Researcher: The target is a bacterial sensory rhodopsin transducer: MIEREEMNMNGNKSWFIVDGYRPPVEKGGADDYVGHECIMVLNCNDEDAHVEIDVYFADREPVLGLPLTVPARRVKAFRTNDQTVFGELELGIGRQYSLNIRSDVDVVVQYGRLDINQDNMAYMATLGYPG

The starting binder is an antibody Fv: VH: EVQLVQSGAEVKKPGESLKISCKGSGYDGIVYLIGWVRQMPGKGLEWMGDILVNVSRITYSEKFKVQVTISADKSISTAYLQWSSLKASDTAMYYCARRPGPYRLREGDDKEYWGQGTLVTVSS VL: DIVMTQTPLSLSVTPGQPASISCRSSQSSSDSRGTPSRHWYLQKPGQSPQLLIYKASNRASGVPDRFSGSGSGTDFTLKISRVEAEDVGVYYCSQEIDQRLTFGQGTKVEIK

In silico complex, binder last:
Amino acid sequence: MIEREEMNMNGNKSWFIVDGYRPPVEKGGADDYVGHECIMVLNCNDEDAHVEIDVYFADREPVLGLPLTVPARRVKAFRTNDQTVFGELELGIGRQYSLNIRSDVDVVVQYGRLDINQDNMAYMATLGYPG
Amino acid sequence: EVQLVQSGAEVKKPGESLKISCKGSGYDGIVYLIGWVRQMPGKGLEWMGDILVNVSRITYSEKFKVQVTISADKSISTAYLQWSSLKASDTAMYYCARRPGPYRLREGDDKEYWGQGTLVTVSS
Amino acid sequence: DIVMTQTPLSLSVTPGQPASISCRSSQSSSDSRGTPSRHWYLQKPGQSPQLLIYKASNRASGVPDRFSGSGSGTDFTLKISRVEAEDVGVYYCSQEIDQRLTFGQGTKVEIK
Repeated sequence: MIEREEMNMNGNKSWFIVDGYRPPVEKGGADDYVGHECIMVLNCNDEDAHVEIDVYFADREPVLGLPLTVPARRVKAFRTNDQTVFGELELGIGRQYSLNIRSDVDVVVQYGRLDINQDNMAYMATLGYPG
Repeated sequence: EVQLVQSGAEVKKPGESLKISCKGSGYDGIVYLIGWVRQMPGKGLEWMGDILVNVSRITYSEKFKVQVTISADKSISTAYLQWSSLKASDTAMYYCARRPGPYRLREGDDKEYWGQGTLVTVSS
Repeated sequence: DIVMTQTPLSLSVTPGQPASISCRSSQSSSDSRGTPSRHWYLQKPGQSPQLLIYKASNRASGVPDRFSGSGSGTDFTLKISRVEAEDVGVYYCSQEIDQRLTFGQGTKVEIK
């Protein structure tokens, strides 16, 4: 395995998040208890990562090529309702979607979700699937 | 084939409002930029800003961000450039351009399409 | 403010001869705005601009191979190996950083 391929020092250029789901917002007080999703893109390179996000839905046309920059030697973390990333695109509360995240330099992508609709809160996180 | 058709020439007085349009082909799911470029008489090109039409994500040049409004109506594949109060110094040719994503990461991502220009004349 | 300086500002070329246009960016290497992408445009007389070269050295679709781009850092160059009558017009360099464009002042190319 290692002897046939060089290790990817900084990740991959293509990543997939298959089970995207934005939890319903709970009613009440401070927003720090609302269910949410967070996507993190880690750029260990000495140059900026120029990233494009493709969003796929079960029941409507995809939105392909949303641009995002991750500065050199930084991580960028954003929620899936972040309008600086998605503009007016709404991924929909309680609706499944998938992402392909592509970069011109190797990065690492992680997805996390906090669901608070039940008495027992649920947190899940996964690395994206590298392409 | 993609073609961008801009609204016709305008003759205005200082203080009047104006909204010019740039209509393209229908949307195919690929996010693209519609940018606006000013060319003053006898001068070079100046980027004013652009919009990701399908998601209405706008980036303005610092020079123009308080002077114009960029918007779009994705249902008719049209982007707009708008002034609330024209000045004589706004006299120029205005181009719209459809660019692929700014990073050109998709294969074949090298095509740009430019409108024919809209001449705006602002005089007393 | 970033300034793109082109040289020369005007160029008169005998048909079939080479031409070269230089562009320099005022951006320093300590600028936190990221790595710039560099492009070249041609505006033929009475026409809208058109993309020739993107990302310093890549020819756009349909652009003849007599056009080539090169350069690194703050300096980059457009070369035309053999100027033809259809190549007349104004050439603009541009720099794109984080979706923000800056154009040079233009170089007028004429046939003598």

Where does it sit?

Modeller: Mainly along the target's L64 to T69 stretch, largely strand, with further contacts around H50, E52 and V85 to L89. Binder residues are marked VH or VL and numbered sequentially along each chain; unmarked residues are the target's. Every structure and outcome here is a computed prediction, not a laboratory measurement.

Researcher: VH Y103 rests on H50, P67 and L68 and hydrogen-bonds to T69, while VL G34 grazes D48. Is VH Y103F/VL G34Y worth it?

Modeller: Probably, yes. A large gain in binding is predicted, making this the reference. VH F103 lies against H50 and V51, and VL Y34 covers T69 and P71 and hydrogen-bonds to K76. The added tyrosine plausibly fills unused space, but the credit can't be divided.

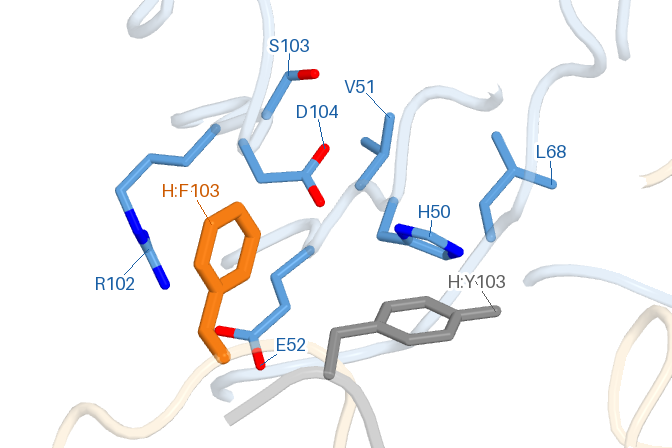
VH Y103F near H50, V51 and L68, with the old side chain gray, the new one orange and target residues blue. Only one of the repeated predictions is pictured each time, with dashes for its possible hydrogen bonds; some don't hold up in repeat predictions, and the text doesn't count them.

Researcher: VL R33 touches P71. Could VL R33Y give a tighter hold?

Modeller: No, the predicted hold stays similar. Tyrosine keeps P71 and adds R74, apparently to little benefit.

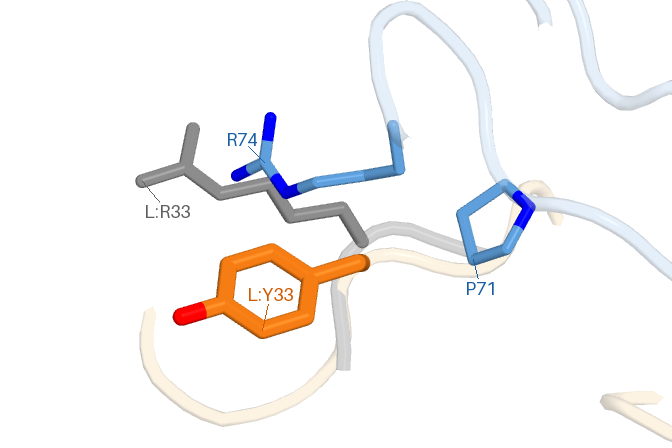
VL R33Y beside P71 and R74.

Researcher: VH L105 leans on E52. What is VH L105V's predicted effect on binding?

Modeller: None. The shorter valine makes no lasting contact, suggesting that leucine against this acidic residue contributes little.

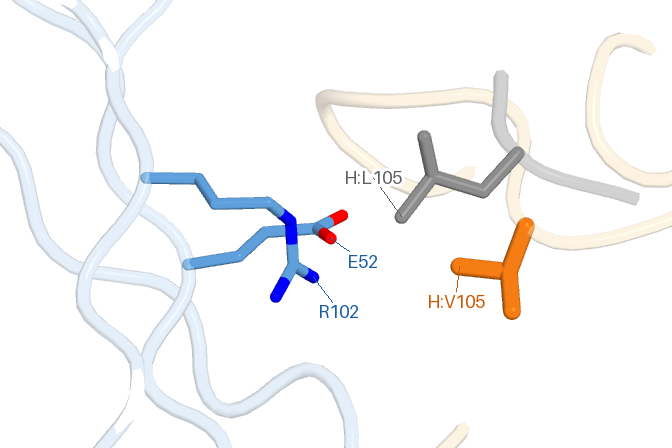
VH L105V with E52 and R102.

Researcher: VH R57 hydrogen-bonds to the backbone of P67, T84 and V85, and also touches G87. Assume VH R57L is introduced. Is binding predicted to drop?

Modeller: Yes, it's predicted to drop. Leucine touches T84 and G87, but its side chain cannot donate hydrogen bonds, the likely cost. VL Y34 also loses P71 and K76.

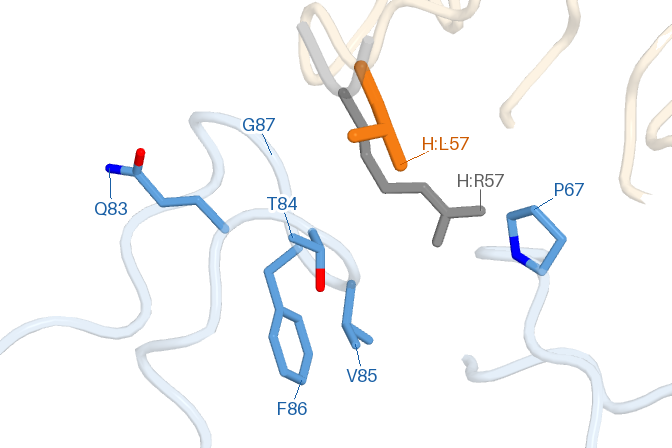
VH R57L among P67, T84, V85 and G87.

Researcher: VH P102 sits against P67. Is VH P102K worthwhile?

Modeller: Not for binding; no change is expected. Lysine only brushes E52, so the proline's contact looks dispensable.

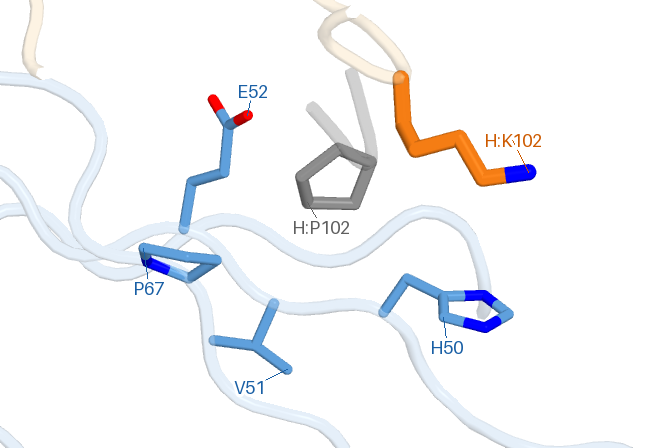
VH P102K near E52 and P67.

Researcher: VH V31 makes a backbone hydrogen bond with L64 and nestles against L64, G65 and L66. VL Y34 meets T69, P71 and K76. Could VH V31Y/VL Y34R tighten the hold?

Modeller: No, a far looser hold is predicted. VH Y31 merely touches L64, and both it and VH G29 lose their backbone bonds there. VL R34 instead contacts A72 and forms a salt bridge with D48. Disrupted backbone pairing may outweigh the new charge pairing, though either edit could be responsible.

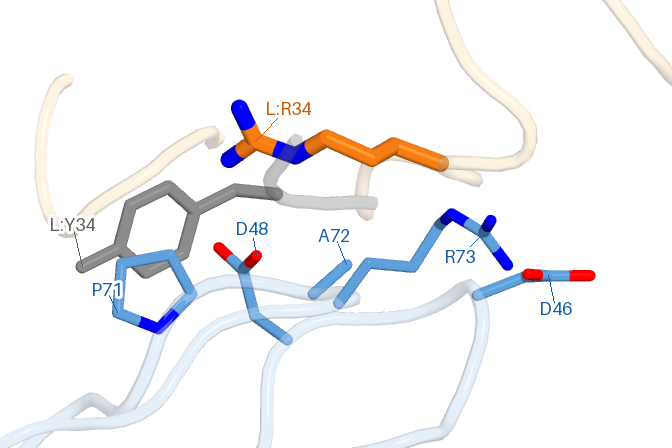
VL Y34R near D48, P71 and A72, with the old binder laid onto the new pose.

Researcher: VH V55 contacts L66 and L89 and bonds backbone to backbone with E88; VH P102 touches P67. A verdict on the binding prediction on VH V55M/VH P102Y?

Modeller: Decline. Methionine keeps valine's contacts, and tyrosine adds H50 and hydrogen bonds to E52 and T69. However, VH I30, VH V31 and VH R57 lose packing against L64, L66 and P67 respectively. Perhaps the added bulk unsettles those neighbours.

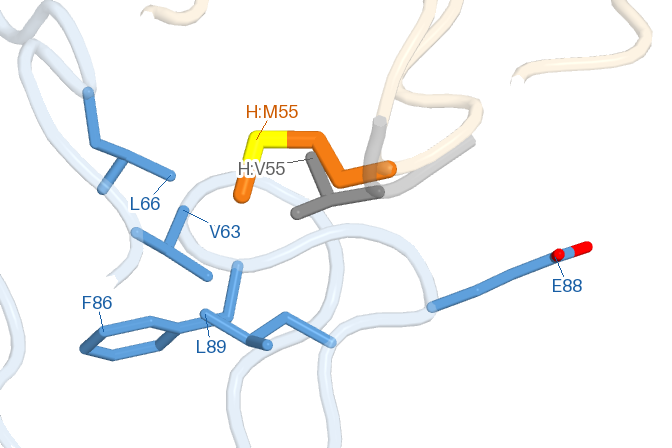
VH V55M beside L66, E88 and L89.

Researcher: VH I30 rests on L64. With VH I30Y, is binding predicted to drop?

Modeller: No, it's predicted to rise, and this design becomes the reference. Tyrosine spans L64 and G65. Glycine has no side chain, which probably lets a flat ring lie close to the strand.

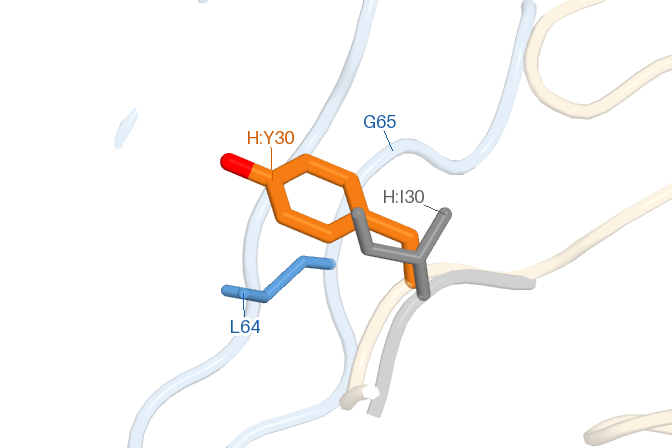
VH I30Y beside L64 and G65.

Researcher: In this reference, VH P102 touches P67, and VH L105 touches E52 and D104. Is VH P102N/VH L105K worth trying?

Modeller: Not for binding, which is expected to stay level. Asparagine meets H50 and hydrogen-bonds with V51 and E52, while lysine finds no stable partner. The new bonds may only replace bonds to water.

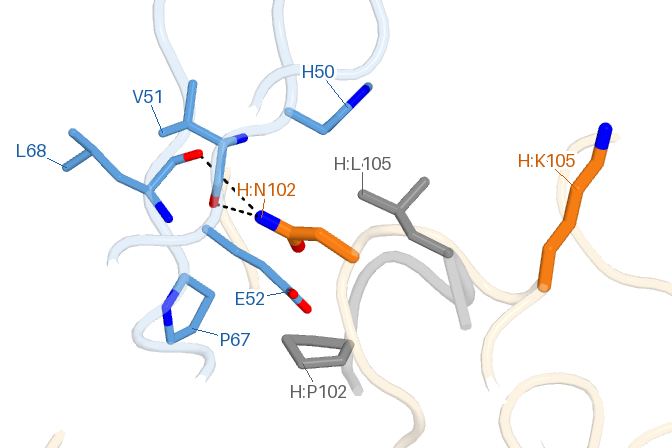
VH P102N/VH L105K near H50, V51 and E52, with the old binder laid onto the new pose.

Researcher: VH F103 now lies against H50, P67 and L68. Could VH F103M strengthen the hold?

Modeller: No, the modelled hold is much the same. Methionine moves to E52, S103 and D104, possibly trading one patch for a comparable one.

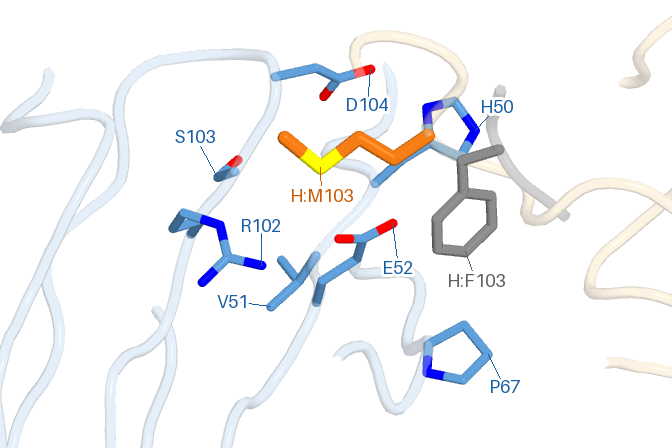
VH F103M with H50, E52, P67, S103 and D104.

Researcher: VH G29 skims P62 and L64, and VH Y30 covers L64 and G65. What is predicted for binding with VH G29F/VH Y30R?

Modeller: Decline. Neither new residue settles on the target, and VH V31 loses its backbone bond to L64. Losing the tyrosine, glycine's flexibility or both could explain it.

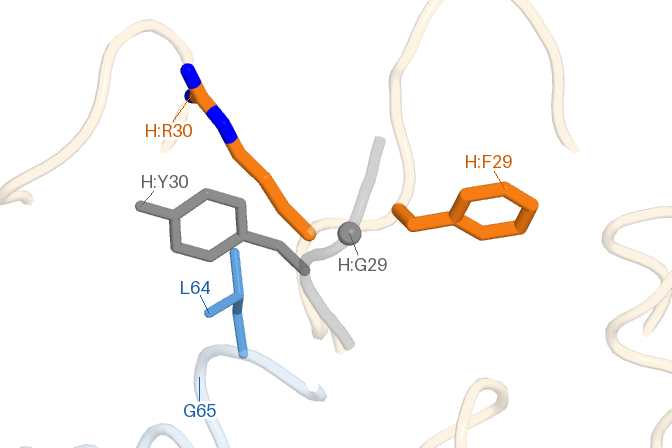
VH G29F/VH Y30R near L64 and G65.

Researcher: Suppose VH L105W replaces the leucine against E52 and D104. Is binding predicted to fall?

Modeller: No, it's predicted to stay level. Tryptophan makes no persistent contact, again suggesting this position carries little.

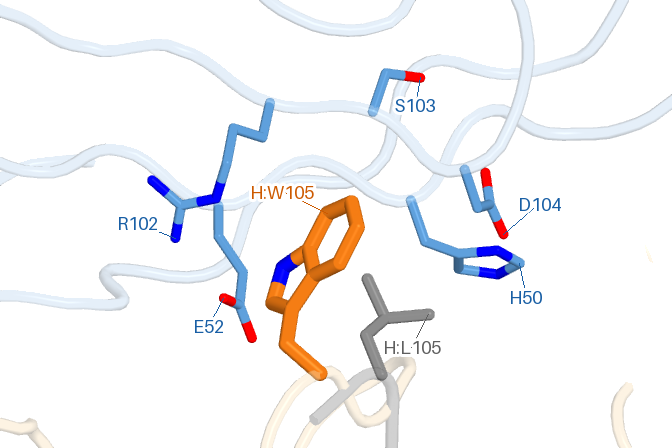
VH L105W with E52 and D104.

Researcher: VH Y30 lies over L64 and G65, and VL T35 hydrogen-bonds to D48 through both backbone and side chain. Is VH Y30H/VL T35V worth it?

Modeller: Probably not; binding is predicted to fall. Histidine reaches only L64, and valine, lacking threonine's hydroxyl, hardly meets D48. Either loss may matter.

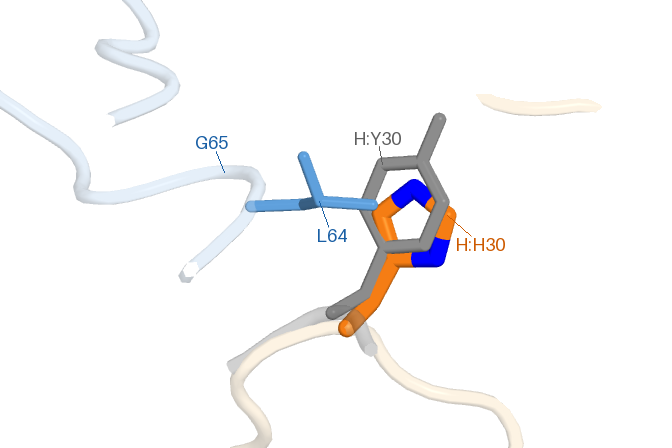
VH Y30H beside L64 and G65.

Researcher: VH V31 bonds to L64's backbone and touches G65 and L66. VH V55 bonds to E88's and touches L66, F86 and L89. Could VH V31Y/VH V55Y give a tighter hold?

Modeller: No, the predicted hold is much looser. VH Y55 keeps those contacts and adds V63, but VH Y31 retains only G65. Both designs containing VH V31Y lose the L64 bond and fare far worse, hinting that the ring is too bulky there, although neither isolates it.

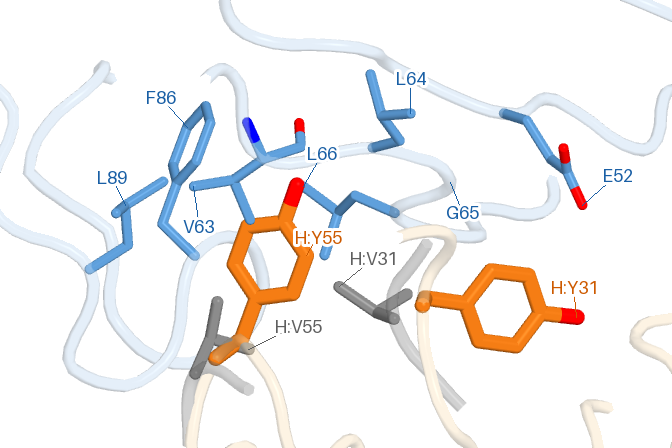
VH V31Y/VH V55Y among V63, L64, G65, L66, F86 and L89.

Researcher: VH Y30 contacts L64 and G65, and VH L52 contacts P67. A verdict on predicted binding with VH Y30V/VH L52T?

Modeller: Decline, and a large one. Valine scarcely reaches L64, and threonine scarcely reaches P67. Shortening both side chains probably leaves this hydrophobic stretch poorly covered.

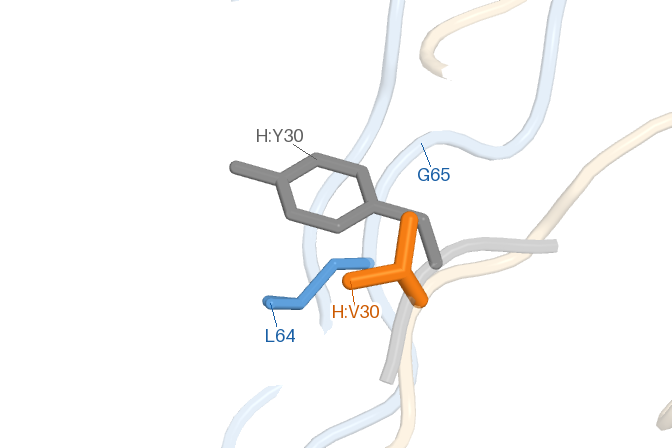
VH Y30V beside L64 and G65.

Researcher: Which design ranks best overall?

Modeller: The one carrying VH I30Y/VH Y103F/VL G34Y. It is predicted to bind far better than the start, with moderate confidence in its interface. Its sequence is: VH: EVQLVQSGAEVKKPGESLKISCKGSGYDGYVYLIGWVRQMPGKGLEWMGDILVNVSRITYSEKFKVQVTISADKSISTAYLQWSSLKASDTAMYYCARRPGPFRLREGDDKEYWGQGTLVTVSS VL: DIVMTQTPLSLSVTPGQPASISCRSSQSSSDSRYTPSRHWYLQKPGQSPQLLIYKASNRASGVPDRFSGSGSGTDFTLKISRVEAEDVGVYYCSQEIDQRLTFGQGTKVEIK

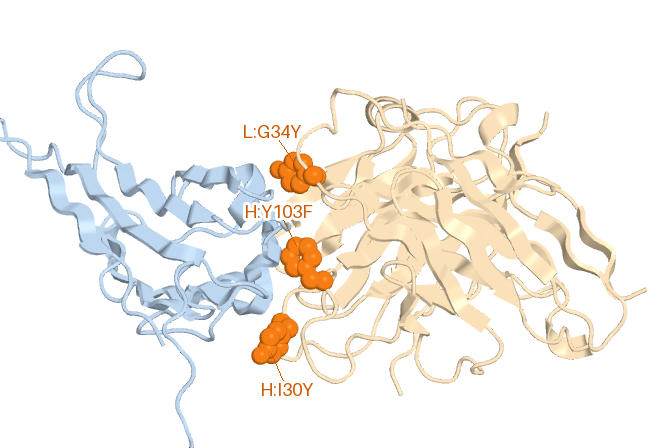
The whole final complex, target pale blue and binder pale orange, with side chains that differ from the start as orange spheres.

Researcher: What does this target want from a binder?

Modeller: The predictions favor close coverage of L64 to P67, secured by hydrogen bonds to the target's backbone. Single edits support tyrosine at VH 30, over L64 and G65, and arginine at VH 57, bonding to P67 and V85.

Combined edits suggest, less firmly, compact valines at VH 31 and VH 55, leucine at VH 52 against P67, tyrosine at VL 34 reaching P71 and K76, and threonine at VL 35 for D48.

VH 102, VH 105 and VL 33 tolerate change without predicted gain, and VH 103 accepts phenylalanine or methionine. The predictions argue against bulk at VH 31, shrinking VH 30 and VH 52 together, and adding contacts at the expense of the fit along L64 to P67.